A glutamate at the end of a short, largely hydrophobic helix was the most distinctive residue of this site on a Streptomyces carrier domain-containing protein. The starting antibody Fv met it with CDR-H2 and CDR-H3, while CDR-L3 lay against nearby leucines and serines. All structures and binding outcomes described here were computed, and none came from an experiment.

Target: MEPNEVSTESTESPESTHDEQMAGRLASATPEEREDLLRDLVLRRSREILERPELDEDGNFLENGLSSLNALQLSKTLMGDTGVEAPLVAIVEHPTPTLLGKYLAEAYEVEAE

Starting Fv: VH: QVQLVQSGAEVKKPGSSVKVSCKASGGSISNFMISWVRQAPGQGLEWMGWILQSTDTANYAQKFQGRVIITADESSNTAYMELNSLKSEDTAVYYCAKNLTLPDSSGRYHQYGPLDIWGQGTMVTVSS VL: DIVLTQTPLSLPVSLGDQASISCRSSQSLVDEELETYLHWYLQKPGQSPKLLIYKVSNRFSGVPDRFSGSGSGTDFTLKISRVEAEDLGVYFCSQDDFGLSLTFGAGTKLELK

Predicted structure:
Amino acid sequence: MEPNEVSTESTESPESTHDEQMAGRLASATPEEREDLLRDLVLRRSREILERPELDEDGNFLENGLSSLNALQLSKTLMGDTGVEAPLVAIVEHPTPTLLGKYLAEAYEVEAE
Amino acid sequence: QVQLVQSGAEVKKPGSSVKVSCKASGGSISNFMISWVRQAPGQGLEWMGWILQSTDTANYAQKFQGRVIITADESSNTAYMELNSLKSEDTAVYYCAKNLTLPDSSGRYHQYGPLDIWGQGTMVTVSS
Amino acid sequence: DIVLTQTPLSLPVSLGDQASISCRSSQSLVDEELETYLHWYLQKPGQSPKLLIYKVSNRFSGVPDRFSGSGSGTDFTLKISRVEAEDLGVYFCSQDDFGLSLTFGAGTKLELK
């Protein structure tokens, strides 16, 4: 029996991955743990989408092939994983896994309210 | 309110470098994005890149990638644009400008947007 | 990069005329949030460009209401209902591609007949 999704019945989140696993980890994490989880998530997703497996947590997306198309893919994937909005402009202005992870952690606190 | 004042005109030889400064007053450069735009004589506007001091990140137009370095120094409230390996085609007026900060659909303010405050321009002439 | 094509490149007018300037983009400028980041600038001789209109139709502070902007998708228009001498100069449209790439049209020179 598969677990129910934590998200609402709107179900916009289920794009490709197990959102409920990340959603549950984020909900039970401290703010510091949440920032670490989100940085690691962004690192994994950005390596895949940019096709840059050697990108590190301070690697700049803008120097590593970020385009409008793959920024949109990253935005949708991260929103699906986390339930947090990550518009393209946020990715461009926070263009490393460390910076974007911090942005998402701060946004998570606001939206969980 | 915010003002951007640029360094004076420069005459350069081909192959050299130029570094133009852009000093802000009436606001901190940590609060906005600074773009650099150039205009060759009688020509249109060409974006070179931007710097976001708050996250210490820059983005460059593909044409200038590898030749331009854009930096910002919060303590002096000054942005800089350095263009290397100058050619005669680099003769232009160089402007710095700040972006008008606009909210997104979620109500969060982002620093990209139209260029609302411009510096006075710096003429750089490259001749042999 | 997104190419902006302005027409006409030169627009001779008499004072008091209506003026209309077109900007056409090589691809749709509507973002994921249905916002369109198309802007208009005026550059008078010997001066820096000045912002007139942002996000298609919003007049910047101090811009007279004789200036209006409209359009969607790929087709945008700047109109001046009654041209005054202070309106003479070169008009540029621009777009920001979410901060990834800023581009300008080639300009439209508004000049006296």

Numbering is sequential along each chain. Binder residues carry VH or VL; the others, including that glutamate, Glu93, belong to the target.

## Mutant 1

VH p.Asn59Asp + VH p.Asp104Glu lowered predicted affinity sharply. VH Asn59 had rested against Leu62, and VH Asp104 had grazed Pro87. The mutant could not be placed reliably, so a penalty for putting charge beside the leucine remained only a plausible explanation.

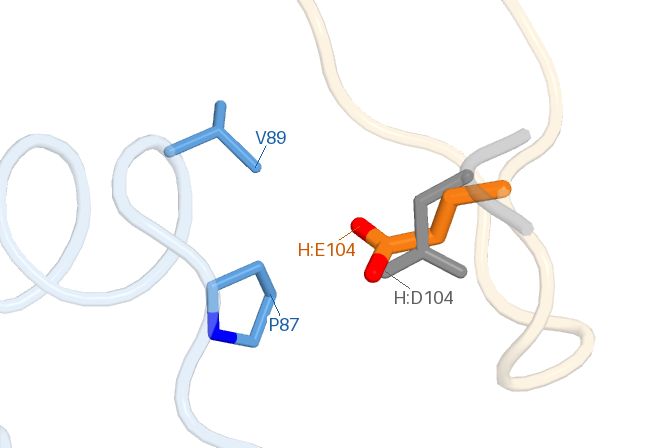
VH p.Asp104Glu, with the old side chain in gray, the new one in orange, and target Pro87 and Val89 in blue. Here and below, any dashes link polar atoms that lie close in one sampled model; the text follows the consensus of the predictions, so the two can differ.

## Mutant 2

With VH p.Ser105Asn + VH p.His110Arg, predicted affinity decreased. VH His110 had lain across Val89, Ala90 and Glu93, whereas arginine kept only Val89. VH position 105 lost a faint touch on Glu85. VH Gln111 gained packing against Glu93, apparently too little to compensate.

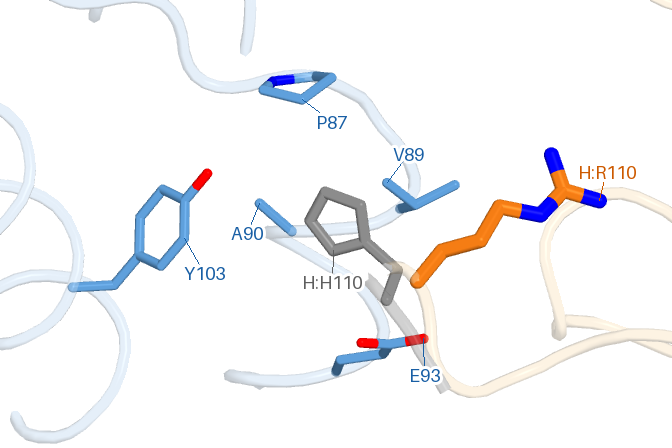
VH p.His110Arg among target Pro87, Val89, Ala90, Glu93 and Tyr103.

## Mutant 3

VH p.Trp50Thr + VH p.Thr57Ser was far less likely to bind, by the model, and gave no dependable pose. VH Trp50 had covered Leu62 and Val92, and VH Thr57 had leaned on Pro95. Both mutations removed nonpolar surface, which probably left this hydrophobic patch poorly covered.

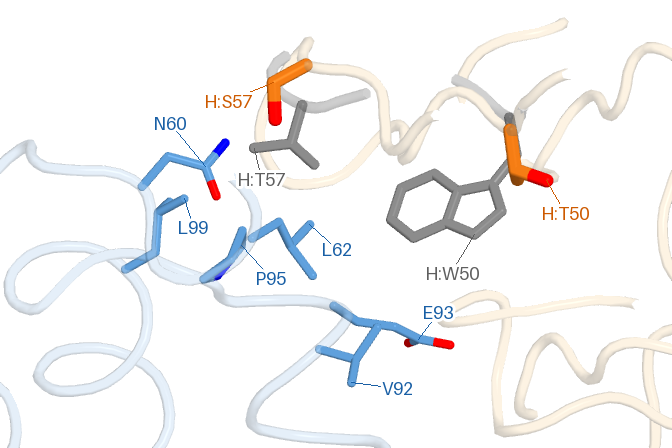
VH p.Trp50Thr + VH p.Thr57Ser, overlaid on the incumbent's pose near target Leu62, Val92 and Pro95.

## Mutant 4

Predicted affinity fell steeply with VL p.Asp97Asn + VL p.Leu100Val. VL Asp97 had hydrogen-bonded to Ser68, while VL Leu100 had spanned Leu66, Ser67, Ser68 and Val92. The new arrangement was uncertain, but a weaker hydrogen-bond acceptor or a shorter hydrophobic side chain could have loosened CDR-L3.

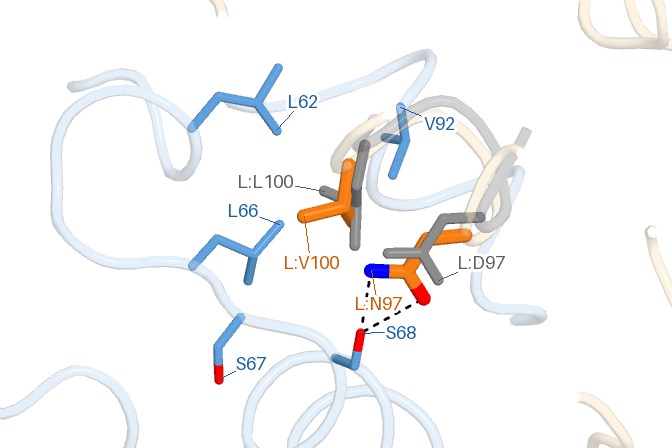
VL p.Asp97Asn + VL p.Leu100Val beside target Leu66, Ser67, Ser68 and Val92.

## Mutant 5

VH p.Asn59Gln + VH p.Ser106Ala + VH p.His110Pro + VH p.Tyr112Ser had much lower predicted affinity and no trustworthy placement. VH Tyr112 had touched Val89 and made a backbone hydrogen bond to Glu93, alongside VH His110. Removing both rings and introducing proline may have disrupted CDR-H3, though the mutations near Leu62 and Glu85 could also have contributed.

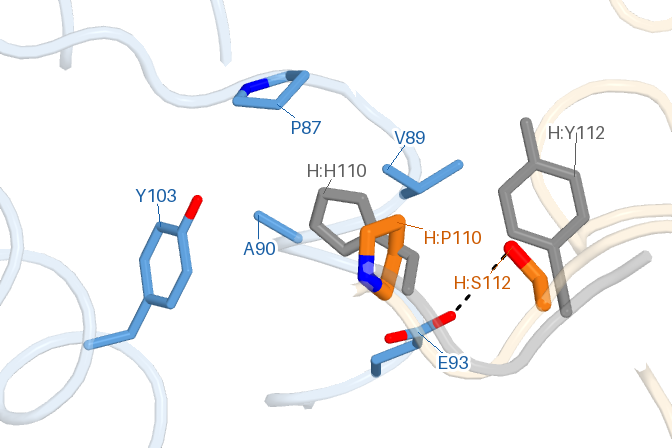
VH p.His110Pro + VH p.Tyr112Ser near target Val89, Ala90 and Glu93.

## Mutant 6

For VH p.Thr57Val + VH p.Arg108Tyr + VH p.His110Tyr + VL p.Leu100Gly, predicted affinity dropped greatly. VH Arg108 had hydrogen-bonded to Tyr103 and lain against it and Ala107. Bulky tyrosines may have fitted CDR-H3 poorly, and glycine removed the VL side chain that reached Val92. Without a reliable structure, these effects could not be separated.

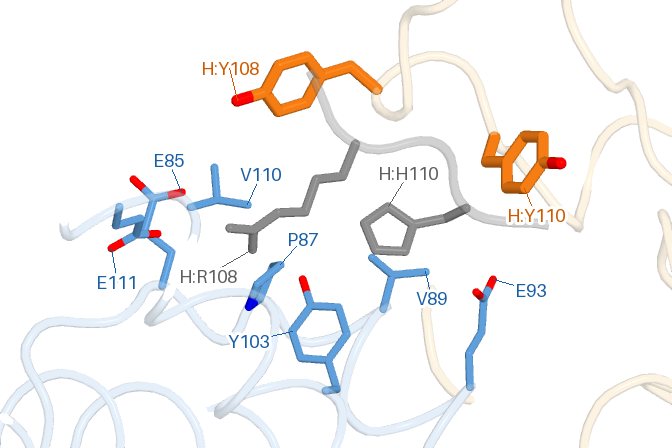
VH p.Arg108Tyr + VH p.His110Tyr, overlaid on the incumbent's pose near target Glu85, Glu93, Tyr103 and Glu111.

## Mutant 7

VH p.Arg108His + VH p.Tyr109Thr was less likely to bind, by the model. The histidine only brushed Tyr103, losing the hydrogen bond and the Ala107 contact. VH position 109 had no stable contact before or after, so the loss of arginine's reach seemed the likelier cause.

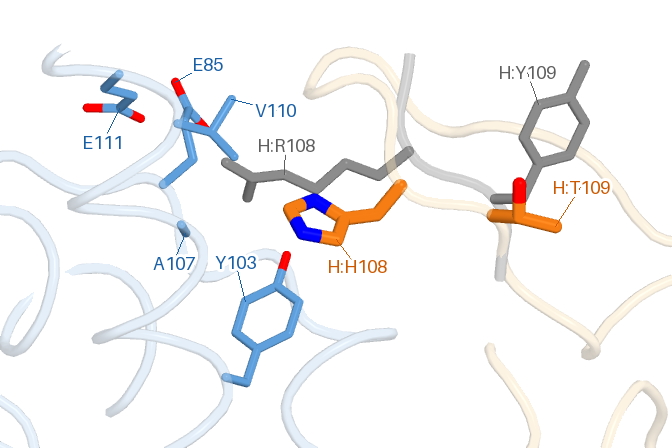
VH p.Arg108His + VH p.Tyr109Thr with target Glu85, Tyr103, Ala107 and Glu111.

## Mutant 8

VH p.Asn31Ser + VH p.Tyr112Leu increased predicted affinity and replaced the starting design as the incumbent. VH Leu112 kept the Val89 contact and backbone hydrogen bond while adding packing against Val92 and Glu93. VH His110 also gained a hydrogen bond to Glu93. Leucine may have settled more closely against the helix in this background, although the mutation at VH position 31, which made no lasting contact, was not tested separately.

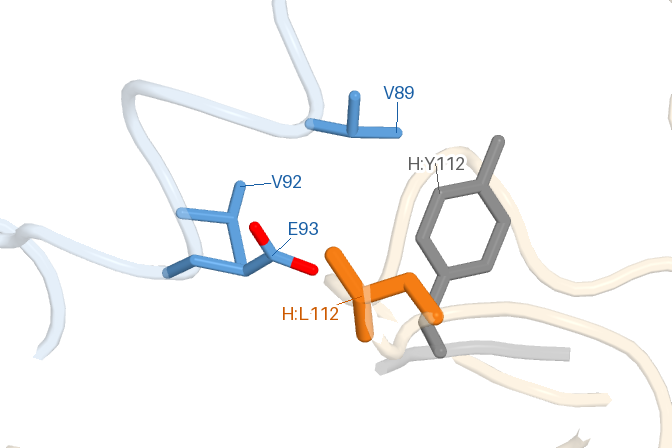
VH p.Tyr112Leu against target Val89, Val92 and Glu93.

## Mutant 9

VH p.Leu52Arg + VH p.His110Lys decreased predicted affinity severely. VH Leu52 had packed against Glu93, and VH His110 had hydrogen-bonded to it while touching Val89, Ala90 and Tyr103. No convincing pose emerged. Positive charges might seem natural partners for a glutamate, but shape appeared to matter more here.

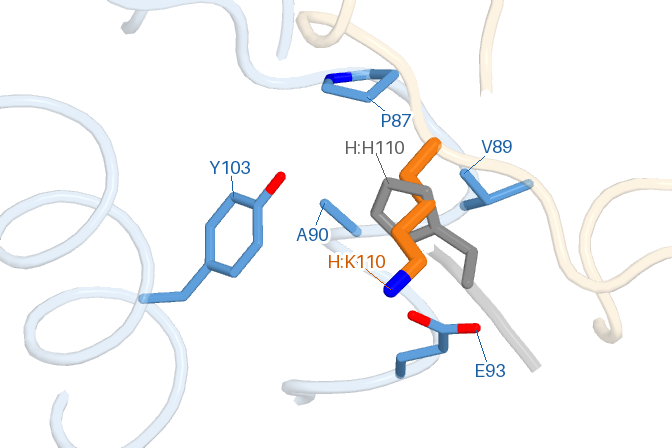
VH p.His110Lys, overlaid on the incumbent's pose among target Val89, Ala90, Glu93 and Tyr103.

## Mutant 10

Predicted affinity was lower for VH p.Asn59Gln + VL p.Asp97Thr. Glutamine preserved the Leu62 contact, but threonine merely grazed Ser68, where aspartate had made a hydrogen bond. That lost bond was the most evident explanation.

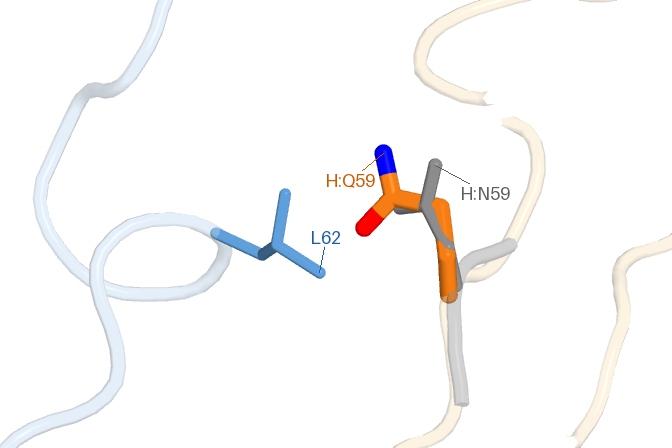
VH p.Asn59Gln beside target Leu62.

## Mutant 11

VH p.Gln53Arg + VL p.Asp31His was more likely to bind, by the model, and both mutations joined the incumbent. Neither original residue had engaged the target steadily; the arginine still did not, and the histidine just reached Ser68. Elsewhere, VH Thr55 gained packing against His94, while VL Leu100 lost Ser68. These small shifts did not clearly explain the gain.

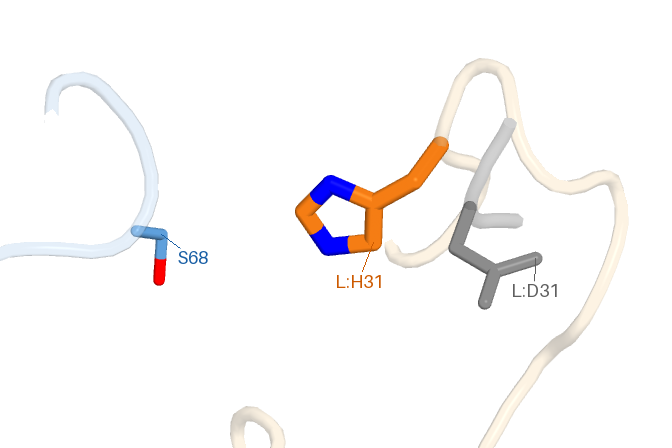
VL p.Asp31His near target Ser68.

## Mutant 12

With VH p.Thr55Ala + VH p.Arg108Pro + VL p.Glu32Ile + VL p.Leu100Met, predicted affinity was far lower and the pose unresolved. In the incumbent, VH Thr55 had hydrogen-bonded to the Glu93 backbone. VH Arg108 had bonded to Tyr103 and the Glu85 backbone and formed a salt bridge with Glu111, while VL Glu32 had paired with Lys76. Their nonpolar replacements could supply none of this, a likely cost whatever methionine did near Ser67 and Val92.

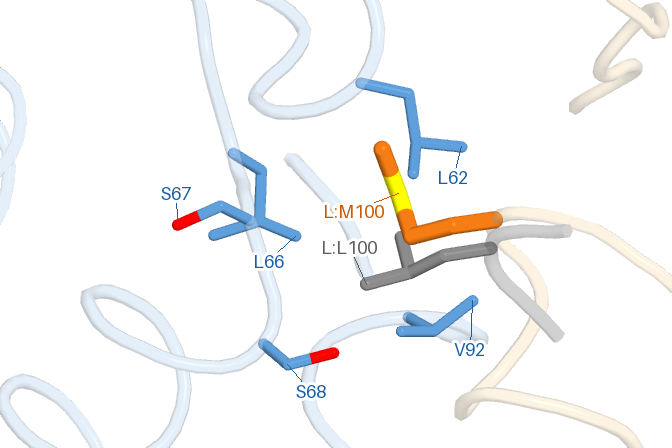
VL p.Leu100Met, overlaid on the incumbent's pose near target Leu66, Ser67, Ser68 and Val92.

## Mutant 13

VH p.Leu112Tyr + VL p.Leu102Ile brought a large decrease in predicted affinity. The restored tyrosine kept Val89 and the backbone hydrogen bond but gave up packing against Val92 and Glu93, and VH His110 lost its bond to Glu93. VL position 102 had no persistent contact either way. Undoing the contacts gained in mutant 8 probably contributed.

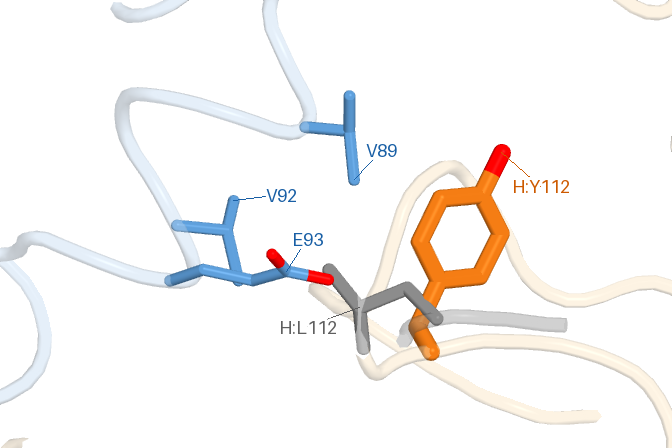
VH p.Leu112Tyr against target Val89, Val92 and Glu93.

## Mutant 14

VH p.Leu112Tyr + VH p.Pro114Val + VL p.Thr36Ile + VL p.Leu102Ile had higher predicted affinity and became the incumbent. VH Tyr112 retained only Val89, yet VH Ser105 gained a hydrogen bond to Glu85, VH His110 reached Pro87, and VH Gln111 packed against Glu93. The only differences from mutant 13 were VH Val114, with no steady contact, and VL Ile36, which newly skimmed Ser68. One or both therefore reversed the outcome, perhaps by letting CDR-H3 settle differently around the tyrosine.

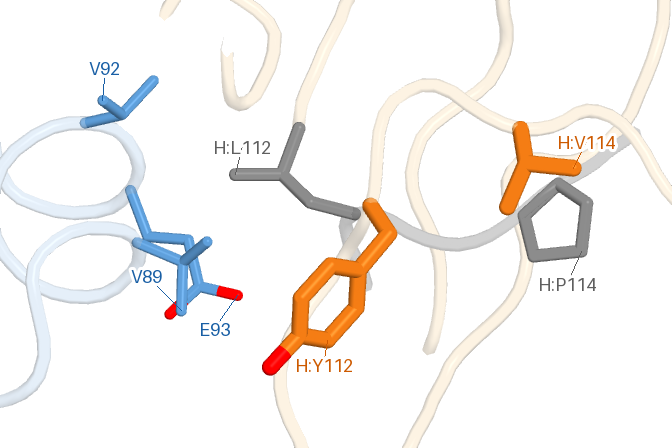
VH p.Leu112Tyr + VH p.Pro114Val with target Val89, Val92 and Glu93.

## The resulting Fv

Mutant 14 was the best overall, with far higher predicted affinity than the start and a confidently modelled interface. It carried VH p.Asn31Ser + VH p.Gln53Arg + VH p.Pro114Val + VL p.Asp31His + VL p.Thr36Ile + VL p.Leu102Ile, with VH position 112 back to tyrosine.

Final Fv: VH: QVQLVQSGAEVKKPGSSVKVSCKASGGSISSFMISWVRQAPGQGLEWMGWILRSTDTANYAQKFQGRVIITADESSNTAYMELNSLKSEDTAVYYCAKNLTLPDSSGRYHQYGVLDIWGQGTMVTVSS VL: DIVLTQTPLSLPVSLGDQASISCRSSQSLVHEELEIYLHWYLQKPGQSPKLLIYKVSNRFSGVPDRFSGSGSGTDFTLKISRVEAEDLGVYFCSQDDFGLSITFGAGTKLELK

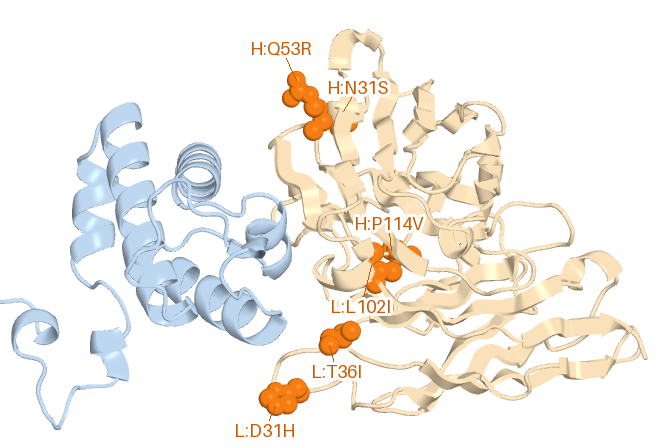
The final complex, with the target in pale blue, the binder in pale orange and side chains that differ from the start as orange spheres.

The predictions favored hydrophobic cover for Leu88, Val89 and Val92, supplied by VH Trp50, VL Phe98 and VL Leu100. Around Glu93 they favored the packing of VH Leu52, the hydrogen-bonding ring of VH His110, and bonds from VH Thr55 and the VH Gln111 backbone. At the edges they preferred long, cationic VH Arg108 facing Tyr103 and Glu111, the VL Asp97 carboxylate at Ser68, and a CDR-L1 glutamate near Lys76. VH position 112 accepted leucine or tyrosine, depending on the surrounding sequence.

The predictions argued against shrinking VH Trp50 or VL Leu100, putting long cations beside Glu93, or replacing VH Arg108, VH His110 or VL Asp97, although each such mutation came with others. Every mutation that remained lay at a position with no steady target contact beforehand, so the model favored keeping the central side chains and adjusting the residues around them.